Engineer: What is the target?

Analyst: A histone acetyltransferase Rv0428c-like SH3 domain-containing protein from Micromonosporaceae, possibly just one domain of it. The site spans Val12 to Val16, Val19 to Asp28 and Val57 to Lys61, mostly strands, plus Met1, Leu30 and Arg55.

Engineer: The target sequence is: MLGPQDVGHRVVVRRVVGVRDNRPLLTDALGTLTSITPTDLTIRTEAGQLTIARRSVVAAKRVPPPPQRRPGRG

Our starting nanobody, numbered sequentially along the chain like the target, is: QVQLQESGGGLVQAGESLRLSCAASGGTDSLDEMGWFRQAPGKEREFVASIFVINGPTYAMDFVKGRFTISRDNSKNTLYLQMNSLKPEDTAVYYCAAEAFTLRTTGVGNFAYWGQGTQVTVSS

This is the structural model for those sequences.
């Protein structure tokens, strides 16, 4: 599970957003962890900032940075 | 390359108990959810119960709540289903299934890995 030491790192967070037929409905968020409190975490994704209730999280981990696609120094 | 192998099935009388086991091997570090499904003859495979590997929340169908308990031994990478108060309606092939934390889905989990199944037969 994520903690303050993970702020600033790229993460994937899998959370429960509902229940269907007694099964958890899951969604993943991928992005940079920008803040974490006892109740919430915030991720900057490509689609924008997302605040996630920590009690809904069932899995989370750091992921490698995406491959760097930068112009040369010039 | 996750491989799952079930054991513990058999023939029992109604009211008795069985414990199913599922040994997981190969690539198991990436798993986030494991579960049990069952399929009776002529029926579609149905969800029984699941457990999240990292923090342990469980989900189960109403028809088994109070009778079946899903659990996992992390040190052995083994999933269990303790089945108590068995009924003839529980007769089915029981499948162990696992989902990796590498897929991005919205919805119920798509279990990518499956065992071969173990037969449970409950006679009256």
């Amino acid at each position: 599970m994520l903690g303050p030491q993970d702020v600033g790192h790229r993460v994937v967070v899998r959370r429960v957003v509902g229940v269907r037929d007694n099964r958890p409905l899951l969604t993943d968020a991928l992005g940079t962890l920008t803040s974490i409190t006892p109740t919430d975490l915030t991720i900057r994704t490509e689609a924008g900032q997302l605040t996630i209730a920590r009690r809904s999280v069932v899995a989370a981990k750091r992921v490698p940075p995406p491959p760097q696609r930068r112009p040369g120094r010039g | 390359q996750v491989q799952l192998q079930e054991s513990g099935g058999g023939l029992v009388q109604a009211g008795e108990s069985l414990r199913l086991s599922c040994a997981a091997s190969g690539g198991t570090d990436s798993l986030d959810e494991m579960g049990w499904f069952r399929q009776a003859p002529g029926k579609e495979r149905e969800f029984v119960a699941s457990i999240f590997v990292i923090n342990g929340p469980t989900y189960a169908m109403d028809f088994v709540k109070g009778r079946f308990t899903i659990s996992r031994d992390n040190s052995k990478n083994t999933l269990y289903l303790q089945m108590n108060s068995l009924k003839p309606e529980d007769t089915a092939v029981y499948y162990c299934a696992a989902e990796a934390f590498t897929l991005r889905t919205t919805g119920v989990g798509n279990f990518a890995y499956w065992g071969q199944g173990t037969q449970v037969t409950v006679s009256s």

Analyst: All structures and binding effects here are computed, not measured. Each mutant is compared with the baseline, the best design so far.

Engineer: What do D32H, P57N and G109S do?

Analyst: Together they are predicted to improve binding, and they enter the baseline. In CDR1, His32 trades aspartate's salt bridge with target Arg14 for a hydrogen bond and adds packing on target Ala59. Asn57 in CDR2 makes no steady contact, while Ser109 in CDR3 keeps a backbone hydrogen bond to target Arg23. Binder Phe52 and Ile54 gain hydrophobic contacts, which may offset two hydrogen bonds lost elsewhere.

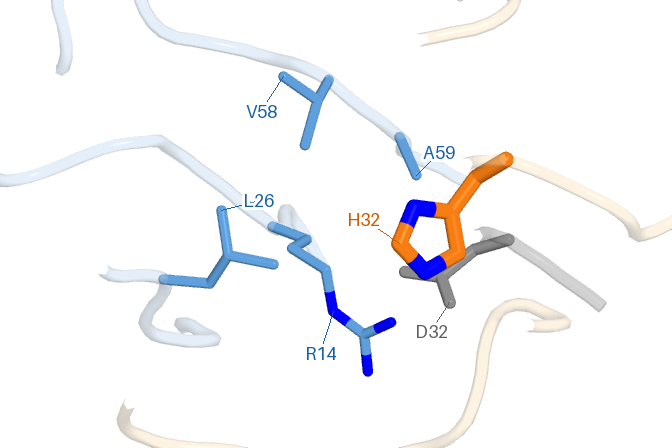
D32H near target Arg14 and Ala59, with the old side chain gray, the new orange and the target blue. These views use one predicted model apiece and draw its polar contacts as dashes; the discussion ignores those that don't recur across predictions.

Engineer: What about H32I, F52T, I54F and V108E?

Analyst: This mutant scores far below the baseline, with no reliable placement on the target. Isoleucine cannot replace His32's side-chain hydrogen bond, and threonine is small for the patch Phe52 covers: target Val16, Pro24, Leu26 and Val58. Position 54 grows beside target Met1, and position 108 gains charge where valine lies against target Arg23.

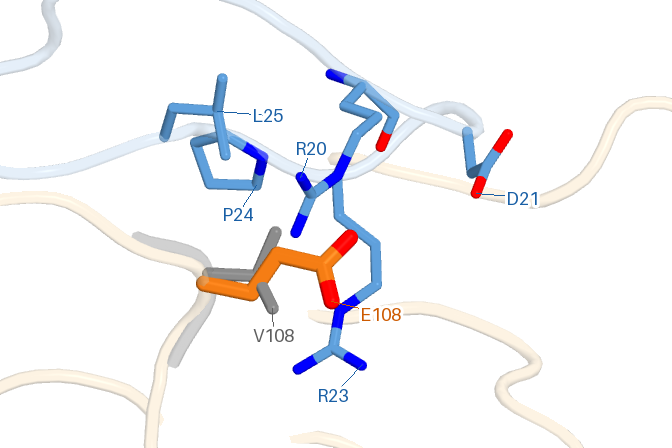
V108E near target Arg23 and Pro24.

Engineer: And Y59A, T106G, G107E and V108S?

Analyst: They come out far behind in the prediction, leaving the pose uncertain. In the baseline, CDR2's Tyr59 rests on target Pro24, and CDR3's Gly107 forms a backbone-to-backbone hydrogen bond with target Leu26. Trimming Tyr59 and Val108 probably sacrifices packing, while glycine at 106 may loosen the loop.

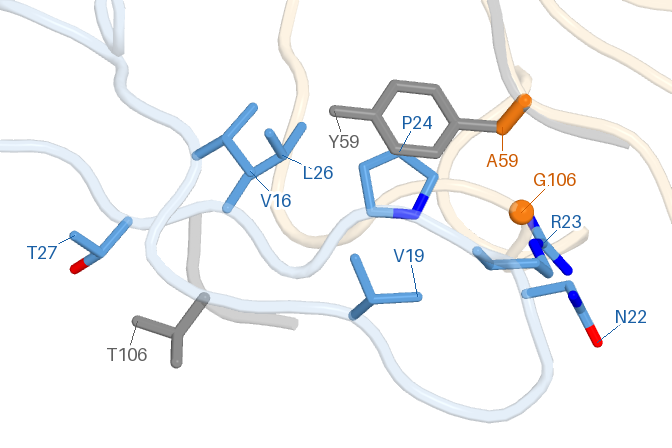
Y59A and T106G near target Pro24 and Thr27, overlaid on the baseline pose.

Engineer: How do F52V, G107W and S109F fare?

Analyst: They are predicted to impair binding severely, and no dependable pose emerges. Valine offers less hydrophobic surface than Phe52, and two large rings could crowd CDR3 where its backbone meets target Arg23 and Leu26.

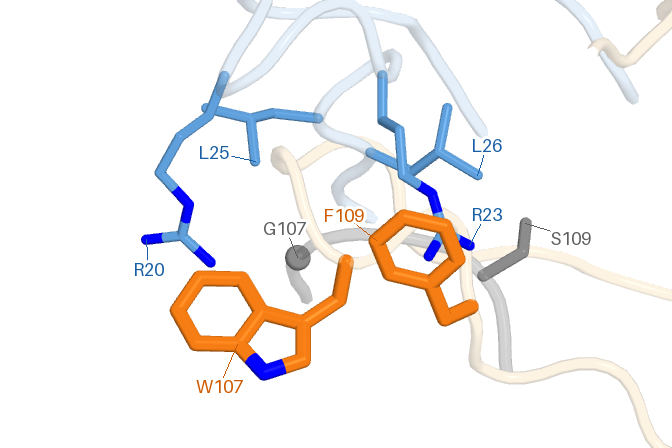
G107W and S109F near target Arg23 and Leu26, overlaid on the baseline pose.

Engineer: Suppose we take Y59M, G107K and F111H?

Analyst: That scores far below the baseline, without a settled pose. Methionine lacks the flat ring Tyr59 presents to target Pro24, and lysine brings positive charge to an arginine-rich site. CDR3's Phe111 only grazes target Arg23, so its role is unclear.

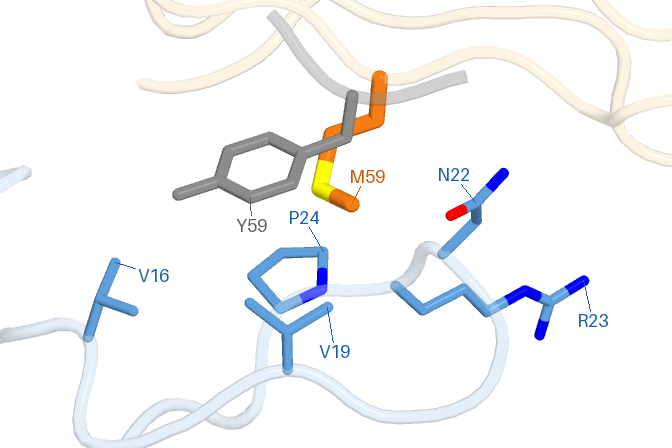
Y59M near target Pro24.

Engineer: What happens with F101L, V108L and S109W?

Analyst: The mutant falls far behind in the prediction, its placement unresolved. CDR3's Phe101 normally contacts target Val12, Arg14, Ala59, Ala60 and Lys61. Leucine keeps hydrophobic character there, so the extra bulk at 108 and 109, beside target Arg23, may matter more.

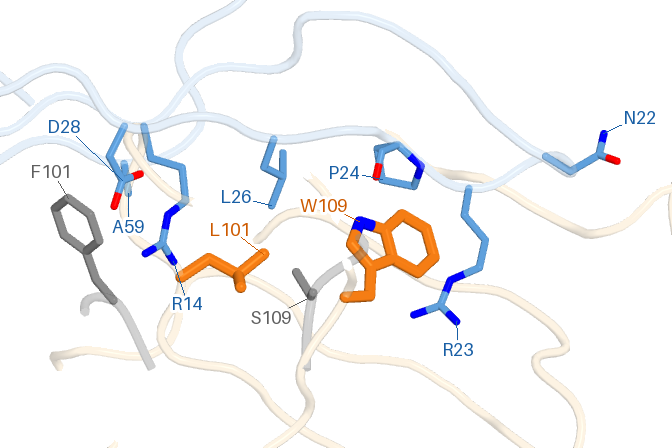
F101L and S109W near target Arg14 and Arg23, overlaid on the baseline pose.

Engineer: What about H32D, E33D and T102D?

Analyst: These are predicted to impair binding sharply, with no trustworthy pose. Aspartate at 32 formed a salt bridge with target Arg14 in the starting design, Glu33 in CDR1 only brushes the target, and Thr102 in CDR3 has no steady contact. The contacts don't explain a drop this large.

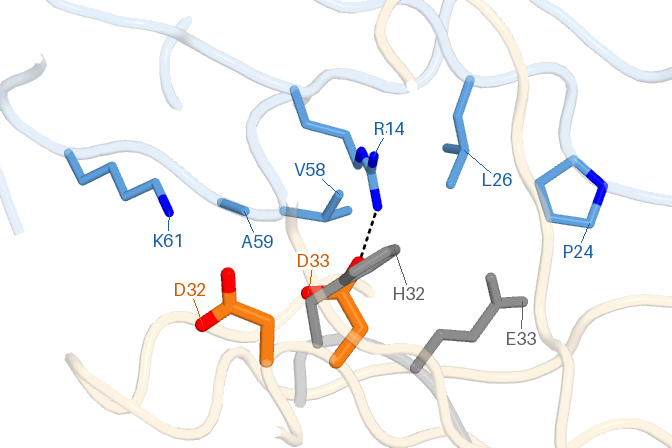
H32D and E33D near target Arg14, Pro24 and Leu26.

Engineer: And F52Y, F101K and V108E?

Analyst: The combination scores far below the baseline and finds no convincing pose. It adds a hydroxyl over the target's hydrophobic patch and charges two nonpolar contact residues. Burying such groups without partners is generally costly.

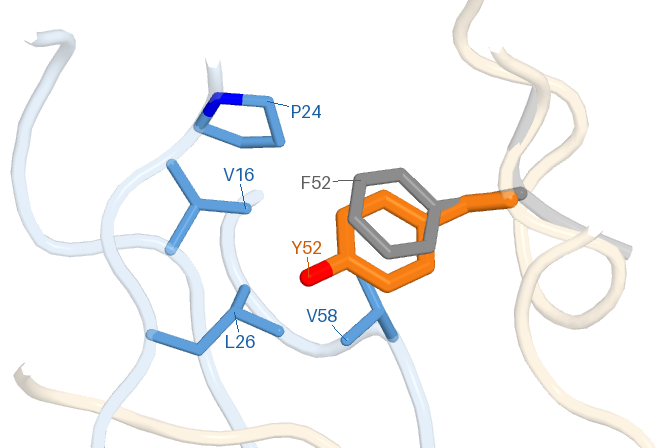
F52Y near target Val16, Pro24, Leu26 and Val58, overlaid on the baseline pose.

Engineer: How about H32Y, F101L and G107L?

Analyst: They come out about level in the prediction, so the baseline stays. Tyr32 retains the hydrogen bond to target Arg14 and extends its packing to target Leu26 and Val58. Leu101 loses target Val12 but forms a backbone hydrogen bond to target Lys61. Leu107 loses glycine's bond to target Leu26, and Val108 loses its packing. Gains and losses may cancel; evidently neither Phe101 nor Gly107 is indispensable in this combination.

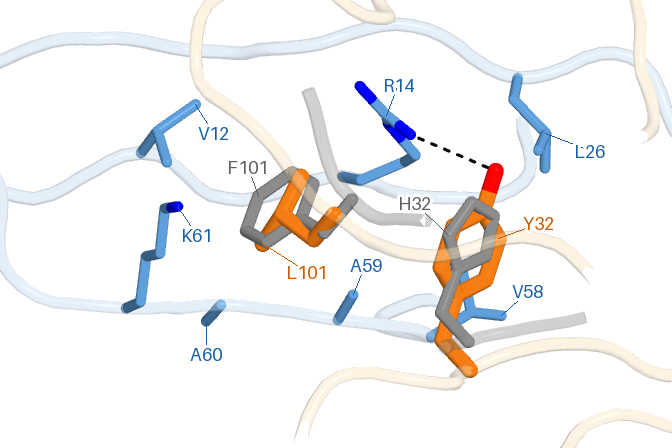
F101L and H32Y near target Val12, Arg14 and Leu26.

Engineer: What do S50T, G107D and S109L give?

Analyst: A score far below the baseline, and an uncertain pose. CDR2's Ser50 has little contact with target Pro24. The larger side chains at 107 and 109 might disturb CDR3's backbone bonds to target Leu26 and Arg23.

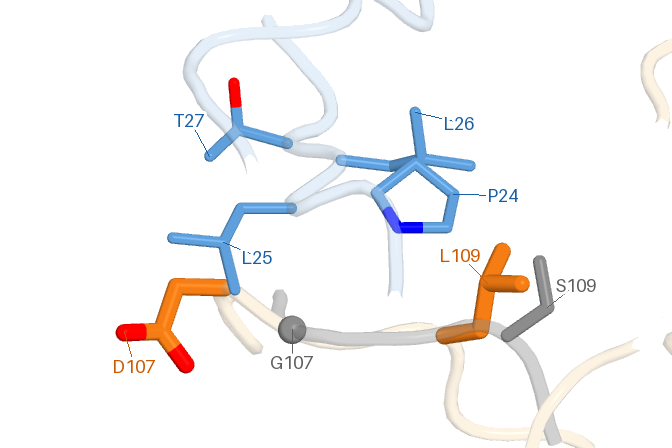
G107D and S109L near target Pro24 and Leu26.

Engineer: And N55L, Y59I, T102V and T106N?

Analyst: They land far behind in the prediction, with no reliable docking. Asn55 in CDR2 and the two CDR3 threonines touch the target lightly at most. Losing Tyr59's ring on target Pro24 is the likelier cause, though it isn't isolated.

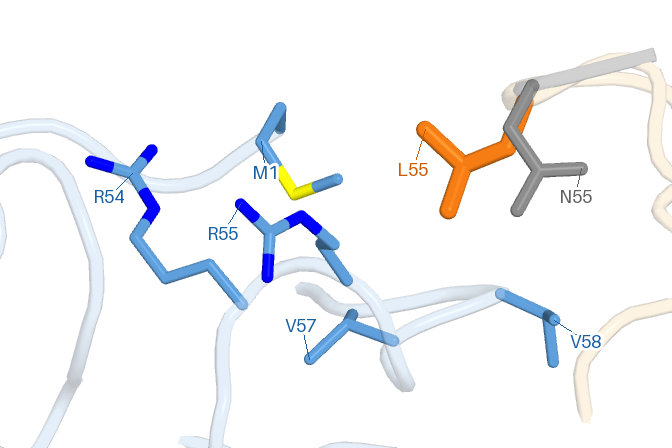
N55L near target Arg55, Val57 and Val58, overlaid on the baseline pose.

Engineer: What of Y59L, L103I and G107N?

Analyst: This set is predicted to impair binding greatly, leaving no clear pose. CDR3's Leu103 only skims target Arg14 and Asp28. The other edits alter firmer contacts, with target Pro24 and Leu26, and leucine may be a poor substitute for an aromatic face.

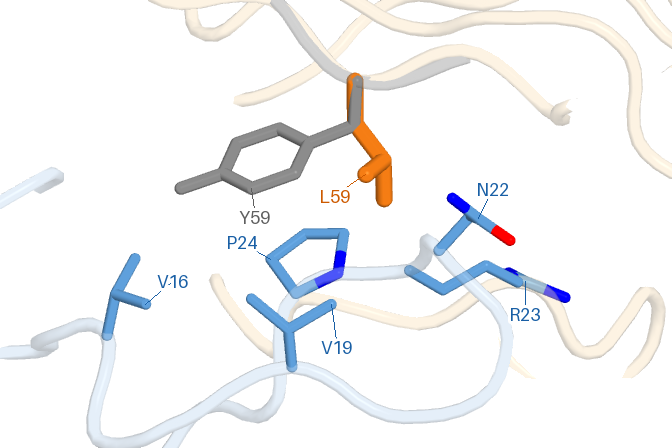
Y59L near target Pro24, overlaid on the baseline pose.

Engineer: How do Y59M, L103V, R104L and V108G compare?

Analyst: They score far below the baseline, and the placement is doubtful. Leu103 and Arg104 sit lightly against target Asp28. Replacing Tyr59 and removing Val108's side chain plausibly weakens packing on both target Pro24 and Arg23.

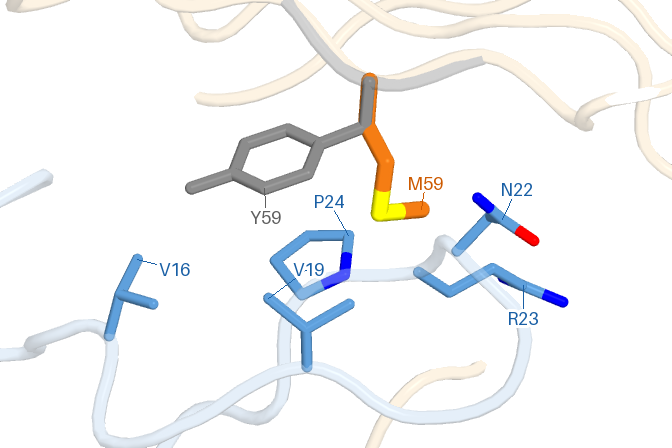
Y59M near target Arg23 and Pro24, overlaid on the baseline pose.

Engineer: What about L31I, A100V, T105D and A112D?

Analyst: They come out ahead in the prediction and join the baseline. Ile31 in CDR1 and Asp112 in CDR3 make no steady contact, and Val100 still only grazes target Arg14. Asp105 gives up threonine's packing on target Arg14 and backbone bonds to target Asp28. However, binder Glu99 gains a salt bridge with that arginine, and framework Ala60 and Met61 regain contact with target Asn22. The benefit may be indirect, through loop shape or charge, and no single edit can be credited.

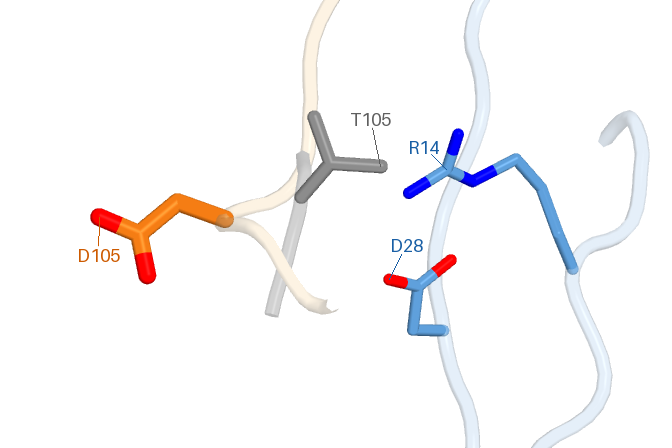
T105D near target Arg14 and Asp28.

Engineer: And Y59L, F101Y, T102Y and L103F?

Analyst: Against the updated baseline they score far lower, with no dependable pose. Thr102's backbone now bonds to target Arg14, and Leu103 lies against target Asp28. Enlarging three consecutive CDR3 residues could crowd that region, while Tyr59's ring is lost too.

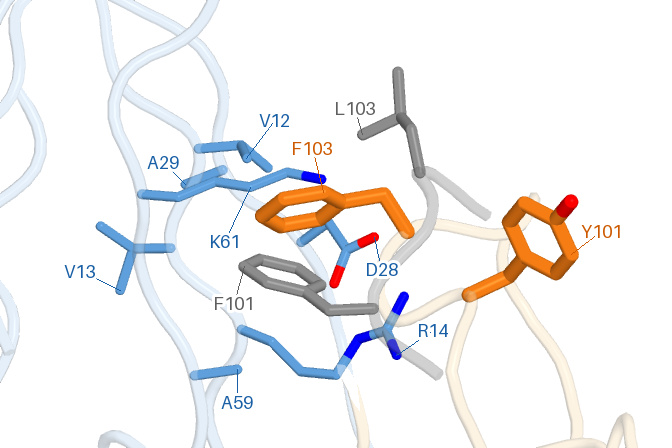
F101Y and L103F near target Arg14 and Asp28, overlaid on the baseline pose.

Engineer: What happens with Y59N, G107W and S109E?

Analyst: They are predicted to impair binding heavily, and the pose is unresolved. Asparagine offers target Pro24 little nonpolar surface, and tryptophan may obstruct the approach to target Leu26. Glutamate might seem suited to target Arg23, but Ser109 bonds to it through the backbone.

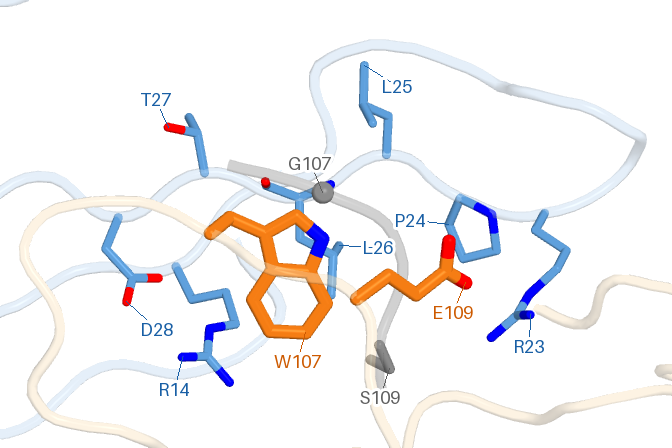
G107W and S109E near target Arg23 and Leu26, overlaid on the baseline pose.

Engineer: How about I54P, Y59D and L103P?

Analyst: This mutant comes out far behind in the prediction, without a credible pose. Prolines could distort both loops, where Ile54 meets target Met1 and Val58 and Leu103 meets target Asp28. Aspartate also puts charge against nonpolar target Pro24.

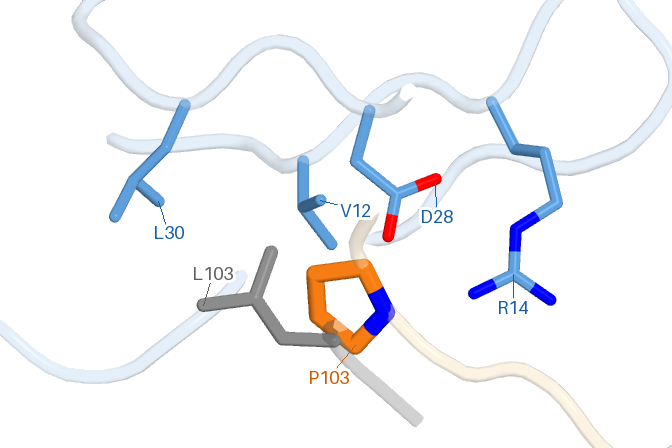
L103P near target Asp28, overlaid on the baseline pose.

Engineer: And H32E, E33W, Y59I and L103H?

Analyst: They score far below the baseline, with no firm placement. Glutamate could pair with target Arg14 but lacks histidine's ring. Trp33 adds bulk near target Pro24 and Leu26, Ile59 lacks tyrosine's face, and His103 changes the packing on target Asp28. Any of these could contribute.

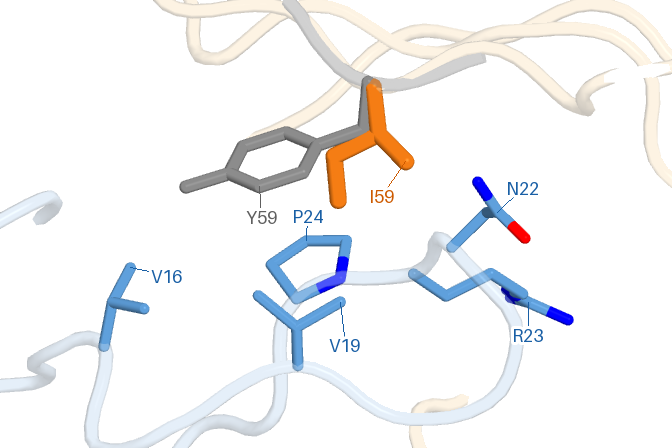
Y59I near target Pro24.

Engineer: Which design is best overall?

Analyst: The one carrying L31I, D32H, P57N, A100V, T105D, G109S and A112D. It scores far above the start, with a confidently predicted interface: QVQLQESGGGLVQAGESLRLSCAASGGTDSIHEMGWFRQAPGKEREFVASIFVINGNTYAMDFVKGRFTISRDNSKNTLYLQMNSLKPEDTAVYYCAAEVFTLRDTGVSNFDYWGQGTQVTVSS

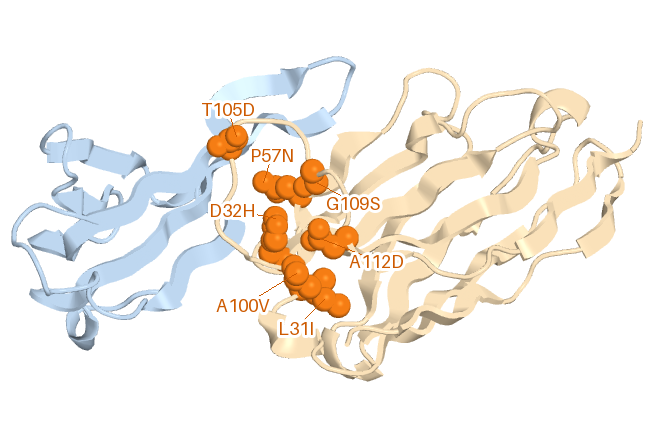
The final complex, with the target pale blue, the binder pale orange and side chains differing from the start as orange spheres.

Engineer: So what does this target want?

Analyst: The predictions favor aromatic binder residues at 52 and 59 over the patch around target Pro24, supported by Ile54. Around target Arg14, they favor histidine or perhaps tyrosine at 32, glutamate at 99 and a hydrophobic residue at 101. They also favor valine at 108 and a small residue at 109 against target Arg23, Gly107's backbone bond to target Leu26, and framework contacts with target Asn22.

They disfavor replacing Phe52, Tyr59 or Val108, enlarging Ser109, and charging nonpolar contacts. Since edits always come in groups, each of these preferences is an inference.